Designing a minibinder against a Paraburkholderia DUF1488 domain

This site on the DUF1488 domain-containing protein from Paraburkholderia mixes two kinds of chemistry. Its strands present greasy side chains next to a glutamate, while the adjoining loop, rich in proline and glycine, offers small surfaces and backbone polar groups. A binder has to cover the nonpolar parts without stranding the polar ones. All structures and outcomes here come from model predictions, not from experiments.

Target sequence: MLINFPSGPAFWTTNRTIAFAAFVDGVEVICELSLEAIEEHFGASRSRRDSMIAAFDRHRSRIEAVAQRVIPQRLAAGRCPLFSRDFY

Starting binder sequence: MSLEELVDKLFDENYDRFVEAAKRGDTAQAMVIFWKIIYELEKAGLKYVEPPKDLNDLDEKGIIELYFEYKKLFREAASQ

Predicted complex (target, then binder):
């Protein structure tokens, strides 16, 4: 299983998450990072949308490393949620 | 295959999935489809063009119009 992460910016979803792309064997996957994970582990406030993206950007390589470990366990239907518990 | 032909191929191949995502309001899926197309074009040597950060303010029509706007931009870049 080959997992790549493009360098494009993260973006807000209508599910109150921050999403970023992964490509799993060339197929697009939506990684969705919960607000709780960002606030709990990356020093951001959900009341400041700009602070949430900035926190993602500061910790992007760590978040992507977690996603890389988690995607094989949660690969289903093109989405991979990330929760606060994934960062312990 | 020319870069212009690659642009057309990538946008045509992904069109139905993109429109279905737009119809159901799945802006996350629509954005990731943009990233897939951009990623493949950058590997082929085309200049990077960053997609919009947030499609959530657009309705279905606006999202689909943006798809064709990016196709046009990439075709223009490919002709240079």

The starting binder, 80 residues long, meets the target mainly through its second helix. Each variant is built on and compared with the template, meaning the best design so far. Edited residues always belong to the binder.

1. Lys36→Arg and Leu55→Pro. Lys36, on the second helix, lies against target Phe23 and forms a salt bridge with target Glu28, while loop residue Leu55 has no stable contact. Given these edits, the variant is expected to far surpass the template in binding, and it becomes the new template. Arg36 keeps both interactions and adds a hydrogen bond to the backbone of target Gly26, and Pro55 meets target Pro9. The pose shifts: binder Arg17 and Asp26 lose their salt bridges, but binder Trp35 gains a hydrogen bond to the target backbone. Arginine's branched end may suit a spot with several acceptors, though either edit could be responsible.

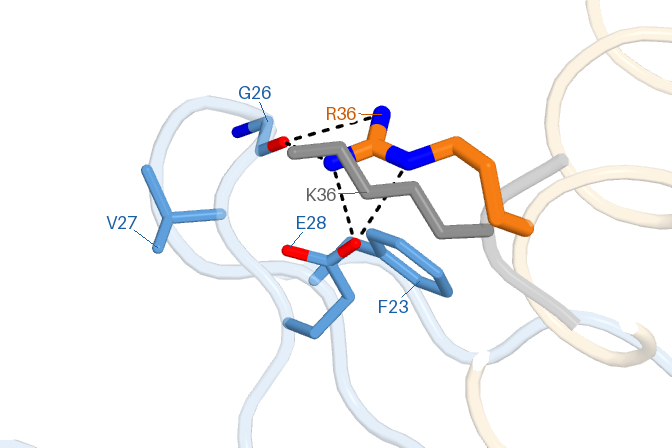
Binder Lys36→Arg, with the old side chain in gray, the new one in orange, and target Phe23, Gly26, Val27 and Glu28 in blue. Each close-up shows one of several predicted models, with close polar atoms joined by dashes; only those that persist from model to model count as bonds in the text.

2. Trp35→Tyr and Tyr39→Leu, both on the second helix. Trp35 hydrogen-bonds to the backbone of target Pro9 and covers target Phe11, Ala19, Phe20, Ala21 and Phe23. Tyr39 rests on target Asn4, Pro6 and Phe23. For this variant, we'd expect binding to be much weaker than the template's. No reliable pose emerges. Shrinking two aromatic residues together probably leaves much of the nonpolar patch uncovered.

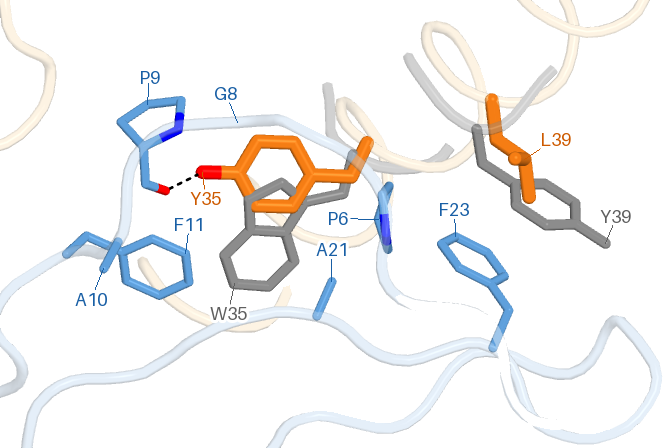
Binder Trp35→Tyr and Tyr39→Leu, with target Pro6, Pro9, Phe11, Ala21 and Phe23.

3. Trp35→Tyr and Arg36→Gln. Trp35 spans the target's strands, and Arg36 engages target Phe23, Gly26 and Glu28. Together these edits sharply weaken predicted affinity. The binder cannot be placed with confidence. Tyrosine lacks the indole's breadth and its NH donor, and glutamine cannot form a salt bridge, so both may contribute.

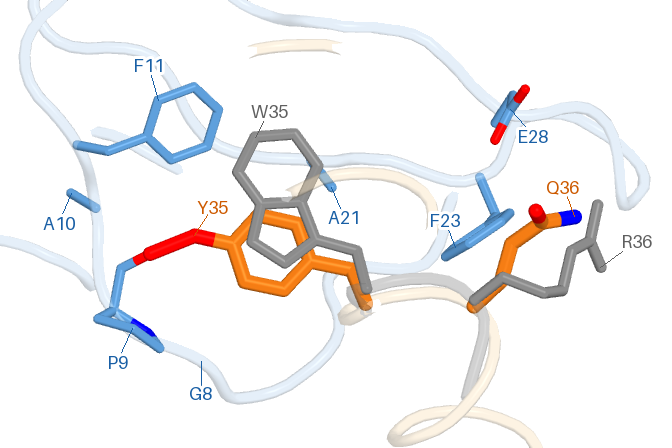
Binder Trp35→Tyr and Arg36→Gln, with target Pro9, Phe11, Phe23 and Glu28.

4. Met31→Gln and Val32→Ile, on the second helix. Met31 touches target Pro9 and Phe11, and Val32 touches target Glu28 and Ile30. With both edits made, binding is expected to stay about level, and the template is kept. Ile32 retains valine's partners, while Gln31 touches only Phe11. Binder Thr27 and Phe34 also lose contact. Similar side-chain shapes may be enough on this template.

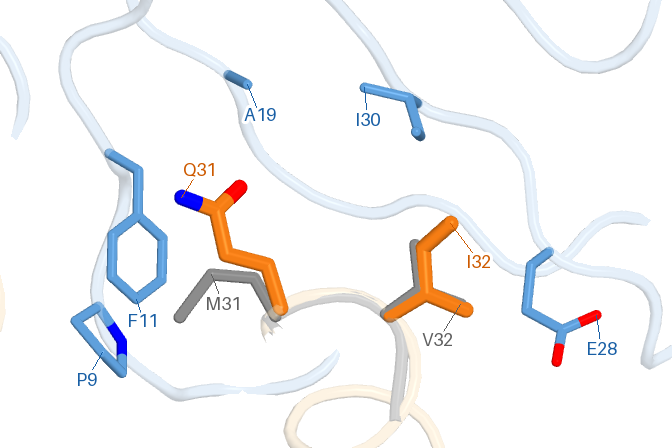
Binder Met31→Gln and Val32→Ile, with target Pro9, Phe11, Glu28 and Ile30.

5. Gln29→Leu and Val32→Ile. Gln29, on the second helix, has no lasting contact, while Val32 sits against target Glu28 and Ile30. Carrying these edits, the binder probably binds much like the template, which stays. Leu29 finds no partner either, and Ile32 meets the same two residues, so the added nonpolar bulk seems to cover nothing new.

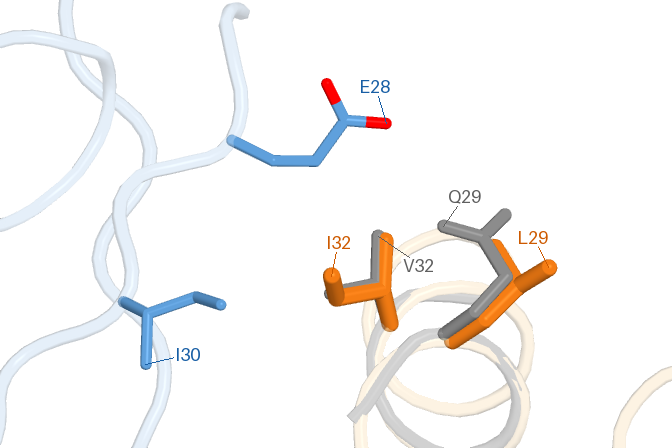
Binder Gln29→Leu and Val32→Ile, with target Glu28 and Ile30.

6. Phe34→Arg and Arg36→Glu. Phe34, on the second helix, leans on target Pro9, and Arg36 pairs with target Glu28. Given these edits, the variant is expected to fall far short of the template in binding. Its pose is unresolved. A carboxylate at position 36 would likely repel Glu28, and Arg34 puts a charge where a ring met proline, but the two effects cannot be separated.

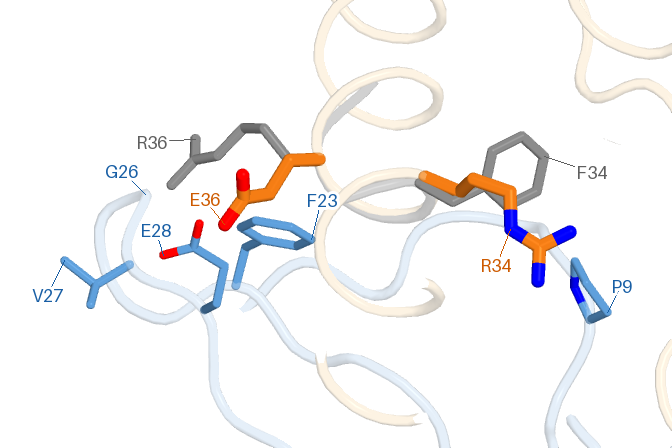
Binder Phe34→Arg and Arg36→Glu, laid onto the earlier design's pose, with target Pro9, Phe23, Gly26 and Glu28.

7. Val32→Met and Glu42→Ser. Val32 contacts target Glu28 and Ile30. Glu42, further along the same helix, lies against target Ser7 and hydrogen-bonds to both its side chain and its backbone. For this variant, we'd expect weaker binding than the template's. Met32 keeps the same partners, but Ser42 makes no stable contact. Serine is probably too short to reach the loop, although a cost from methionine cannot be excluded.

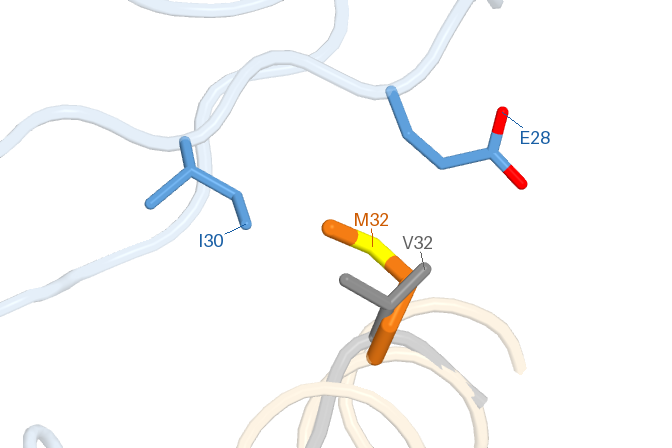
Binder Val32→Met, with target Glu28 and Ile30.

8. Ile38→Ala and Asn56→Lys. Ile38, on the second helix, touches target Ser7. Loop residue Asn56 hydrogen-bonds to the backbone of target Ala10 and Trp12 and lies against target Phe11 and Trp12. This pair greatly reduces predicted affinity, leaving no trustworthy pose. Lysine cannot both donate and accept hydrogen bonds as an amide does, which may matter on this template, and alanine may leave a gap in the packing.

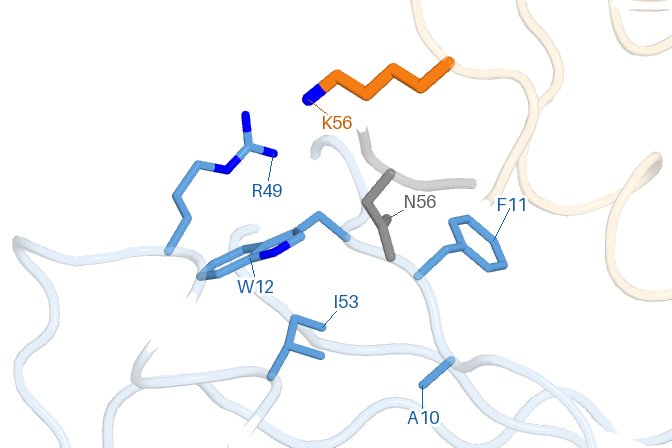
Binder Asn56→Lys, laid onto the earlier design's pose, with target Ala10, Phe11, Trp12 and Arg49.

9. Ala28→Met and Pro55→Lys. Ala28, early in the second helix, only grazes target Phe11, and Pro55 rests on target Pro9. Once both edits are made, binding is expected to increase, and this variant becomes the template. Met28 reaches target Phe11 and Ile30, while Lys55 has no stable partner. Leu66 and Tyr70 of the binder's third helix now meet target Pro9, with Tyr70 also on target Gly8, though binder Asn56 loses its bond to target Ala10. Methionine plausibly fills a nonpolar gap, but removing the proline may also let the binder settle differently.

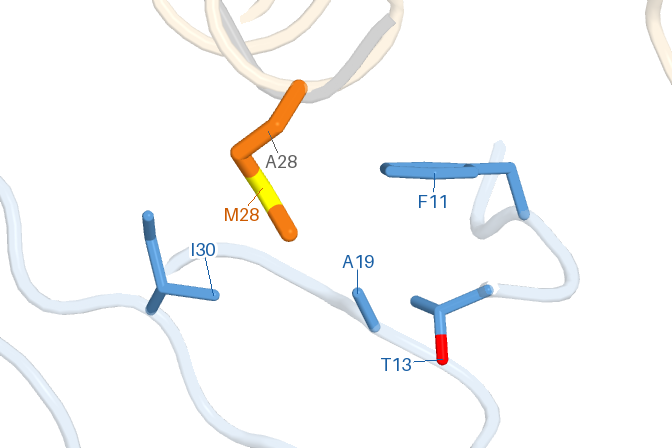
Binder Ala28→Met, with target Phe11, Thr13, Ala19 and Ile30.

10. Met28→Ala and Met31→Gln. Met28 lies on target Phe11 and Ile30, and Met31 on target Pro9 and Phe11. Carrying these edits, the binder is probably much weaker than the template. Ala28 only brushes Phe11, Gln31 keeps Phe11 but not Pro9, and the third helix loses its contacts. The likely cause is the removal of two nonpolar side chains from around the same target ring.

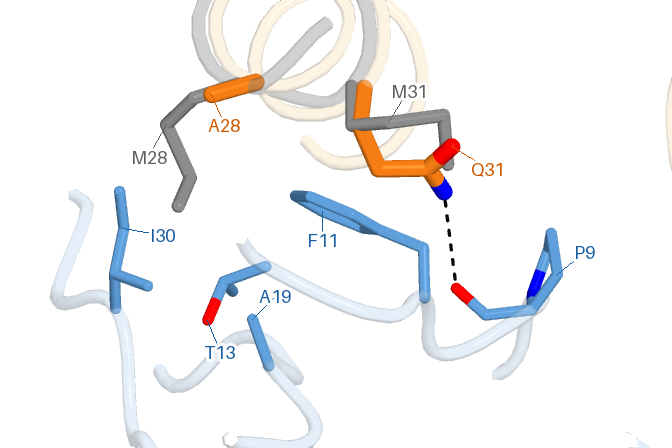
Binder Met28→Ala and Met31→Gln, with target Pro9, Phe11 and Ile30.

11. Met31→Gln and Val32→Ile, this time with Met28 and Lys55 present. Met31 covers target Pro9 and Phe11, and Val32 target Glu28 and Ile30. Given these edits, the variant is expected to fall short of the template in binding. Gln31 touches Phe11 and hydrogen-bonds to the Pro9 backbone, and Ile32 keeps its partners. Despite some new contacts elsewhere, binder Trp35 leaves target Phe23, Leu66 leaves target Pro9, and Tyr70 leaves target Gly8. The pair was neutral in variant 4, so its cost may lie in disturbing packing particular to this template. The milder drop than in variant 10 is consistent with Met28 helping.

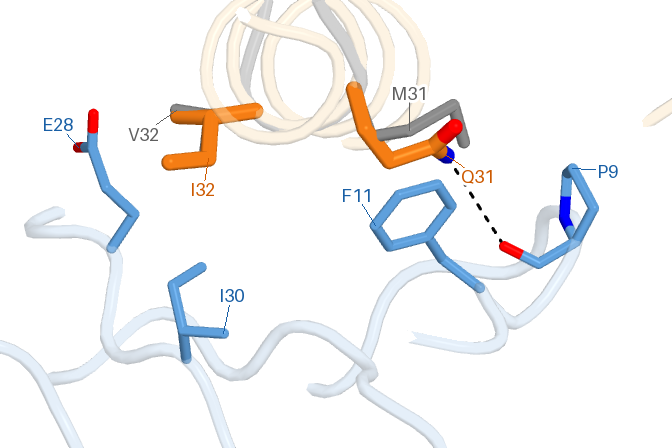
Binder Met31→Gln and Val32→Ile, with target Pro9, Phe11, Glu28 and Ile30.

12. Lys55→His and Leu66→Phe. Lys55 makes no stable contact from its loop, and Leu66 touches target Pro9 from the third helix. For this variant, we'd expect binding to be weaker than the template's. His55 also lacks a partner, and Phe66 stays on Pro9. Binder Tyr70 slips off target Gly8 as binder Tyr48 moves onto it and Ile38 meets target Ser7. These small exchanges do not clearly explain the result.

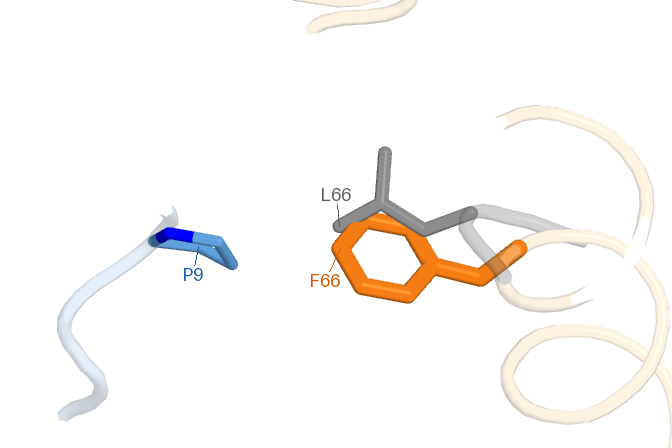
Binder Leu66→Phe, with target Pro9.

13. Ser2→Glu and Tyr39→Arg. Ser2, at the N-terminus, has no lasting contact, whereas Tyr39 lies across target Asn4, Pro6, Phe23 and Gly26. These edits lower predicted affinity by a wide margin. Glu2 remains without a partner, Arg39 keeps only Phe23, and binder Arg36 loses its hydrogen bond to target Gly26. Position 39 is the likelier cause, since a flexible, charged chain is a poor substitute for a ring on this patch.

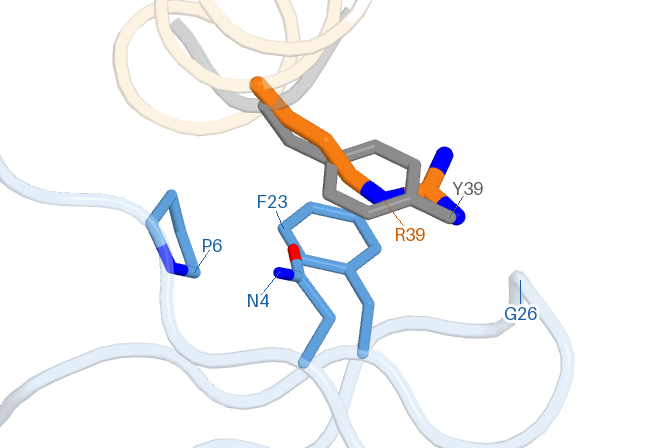
Binder Tyr39→Arg, with target Asn4, Pro6, Phe23 and Gly26.

14. Met31→Gln and Tyr39→Arg. Met31 sits on target Pro9 and Phe11, and Tyr39 on the patch around target Pro6 and Phe23. Once both are replaced, binding is expected to decrease steeply. No dependable pose is found. With variants 2 and 13, this suggests that position 39 needs its ring, although it is never edited alone.

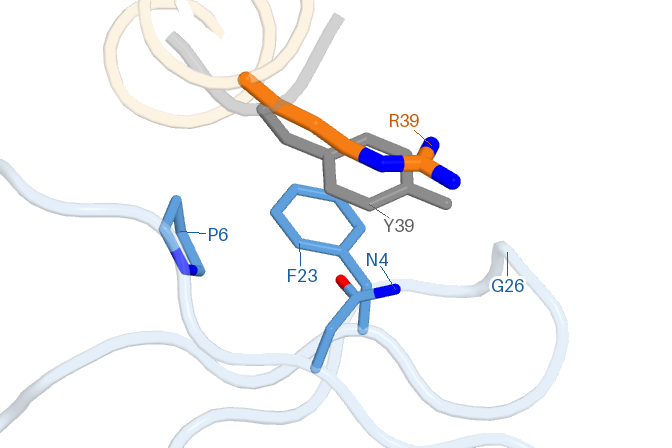
Binder Tyr39→Arg, with target Asn4, Pro6, Phe23 and Gly26.

15. Lys53→Ile and Leu58→Phe, both in the binder's long loop. Lys53 touches target Pro9, and Leu58 only skims target Pro9, Ala10 and Phe11. Carrying these edits, the binder probably binds about as well as the template, which is retained. Ile53 has no stable contact, Phe58 settles against Phe11, and binder Tyr70 leaves target Gly8. The gains and losses may cancel, or all may be minor.

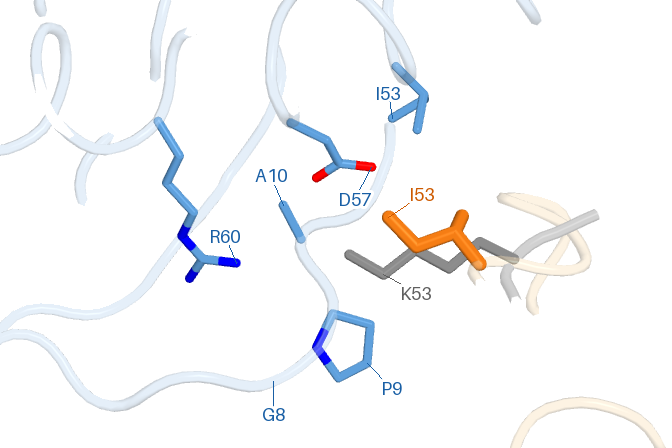
Binder Lys53→Ile, with target Gly8, Pro9, Ala10, Asp57 and Arg60.

16. Met31→Ile and Asn56→Tyr. Met31 bridges target Pro9 and Phe11, while Asn56 has no stable contact in this template. Given these edits, the variant is expected to trail the template in binding. Ile31 touches only Phe11, and Tyr56 finds no partner. Binder Leu66 again leaves target Pro9, and Tyr70 leaves target Gly8. As this also happens with Gln31 in variants 10 and 11, methionine's shape may matter here as well as its nonpolar character.

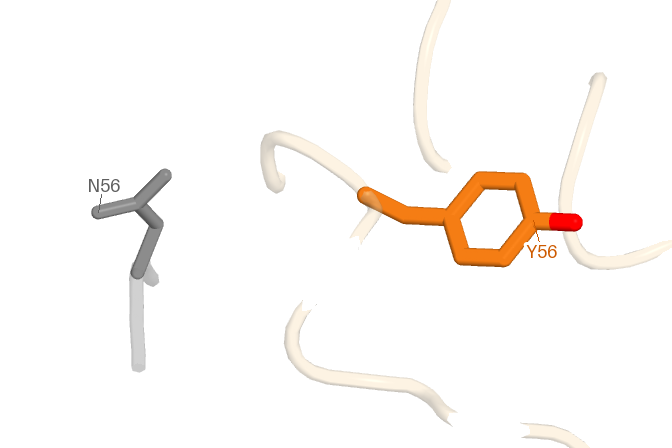
Binder Asn56→Tyr, with the old binder laid onto the new pose and no target residue close enough to be drawn.

The best design overall is variant 9, which carries Ala28→Met, Lys36→Arg and Leu55→Lys relative to the start. It is predicted to bind far better than the starting binder, and its interface is modelled with confidence.

Final binder sequence: MSLEELVDKLFDENYDRFVEAAKRGDTMQAMVIFWRIIYELEKAGLKYVEPPKDKNDLDEKGIIELYFEYKKLFREAASQ

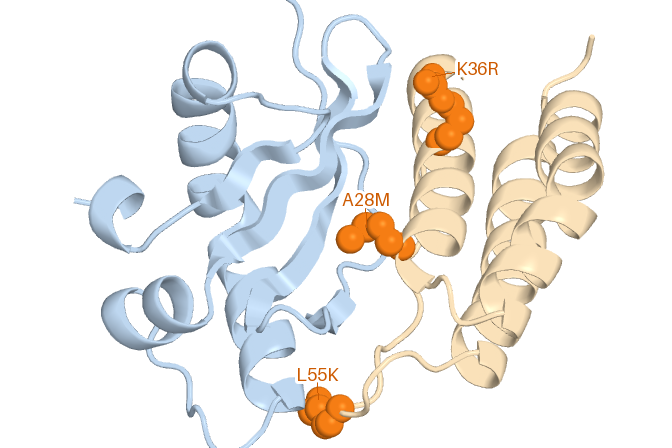
The whole final complex, with the target in pale blue, the binder in pale orange, and side chains that differ from the start as orange spheres.

The predictions favor an interface carried by the binder's second helix, though every edit is tested in a pair and individual roles are inferred. They favor large aromatics at the center: Trp35 over the target's strands, with a hydrogen bond to the backbone of target Pro9, and Tyr39 over target Pro6 and Phe23. Long, flexible nonpolar side chains, Met28 and Met31, suit the area around target Phe11, while valine at binder position 32 is enough against target Ile30. Binder Phe34, Leu66 and Tyr70 close around target Pro9. At the polar edges, the predictions favor binder Arg36 for target Glu28 and the Gly26 backbone, and binder Glu42 for target Ser7. They disfavor shrinking the central aromatics or replacing them with charged residues, removing or reversing the charge at position 36, and exchanging the two methionines for shorter or polar side chains. Extra nonpolar bulk at binder positions 29, 32 and 58 brings no predicted gain in the pairs tried.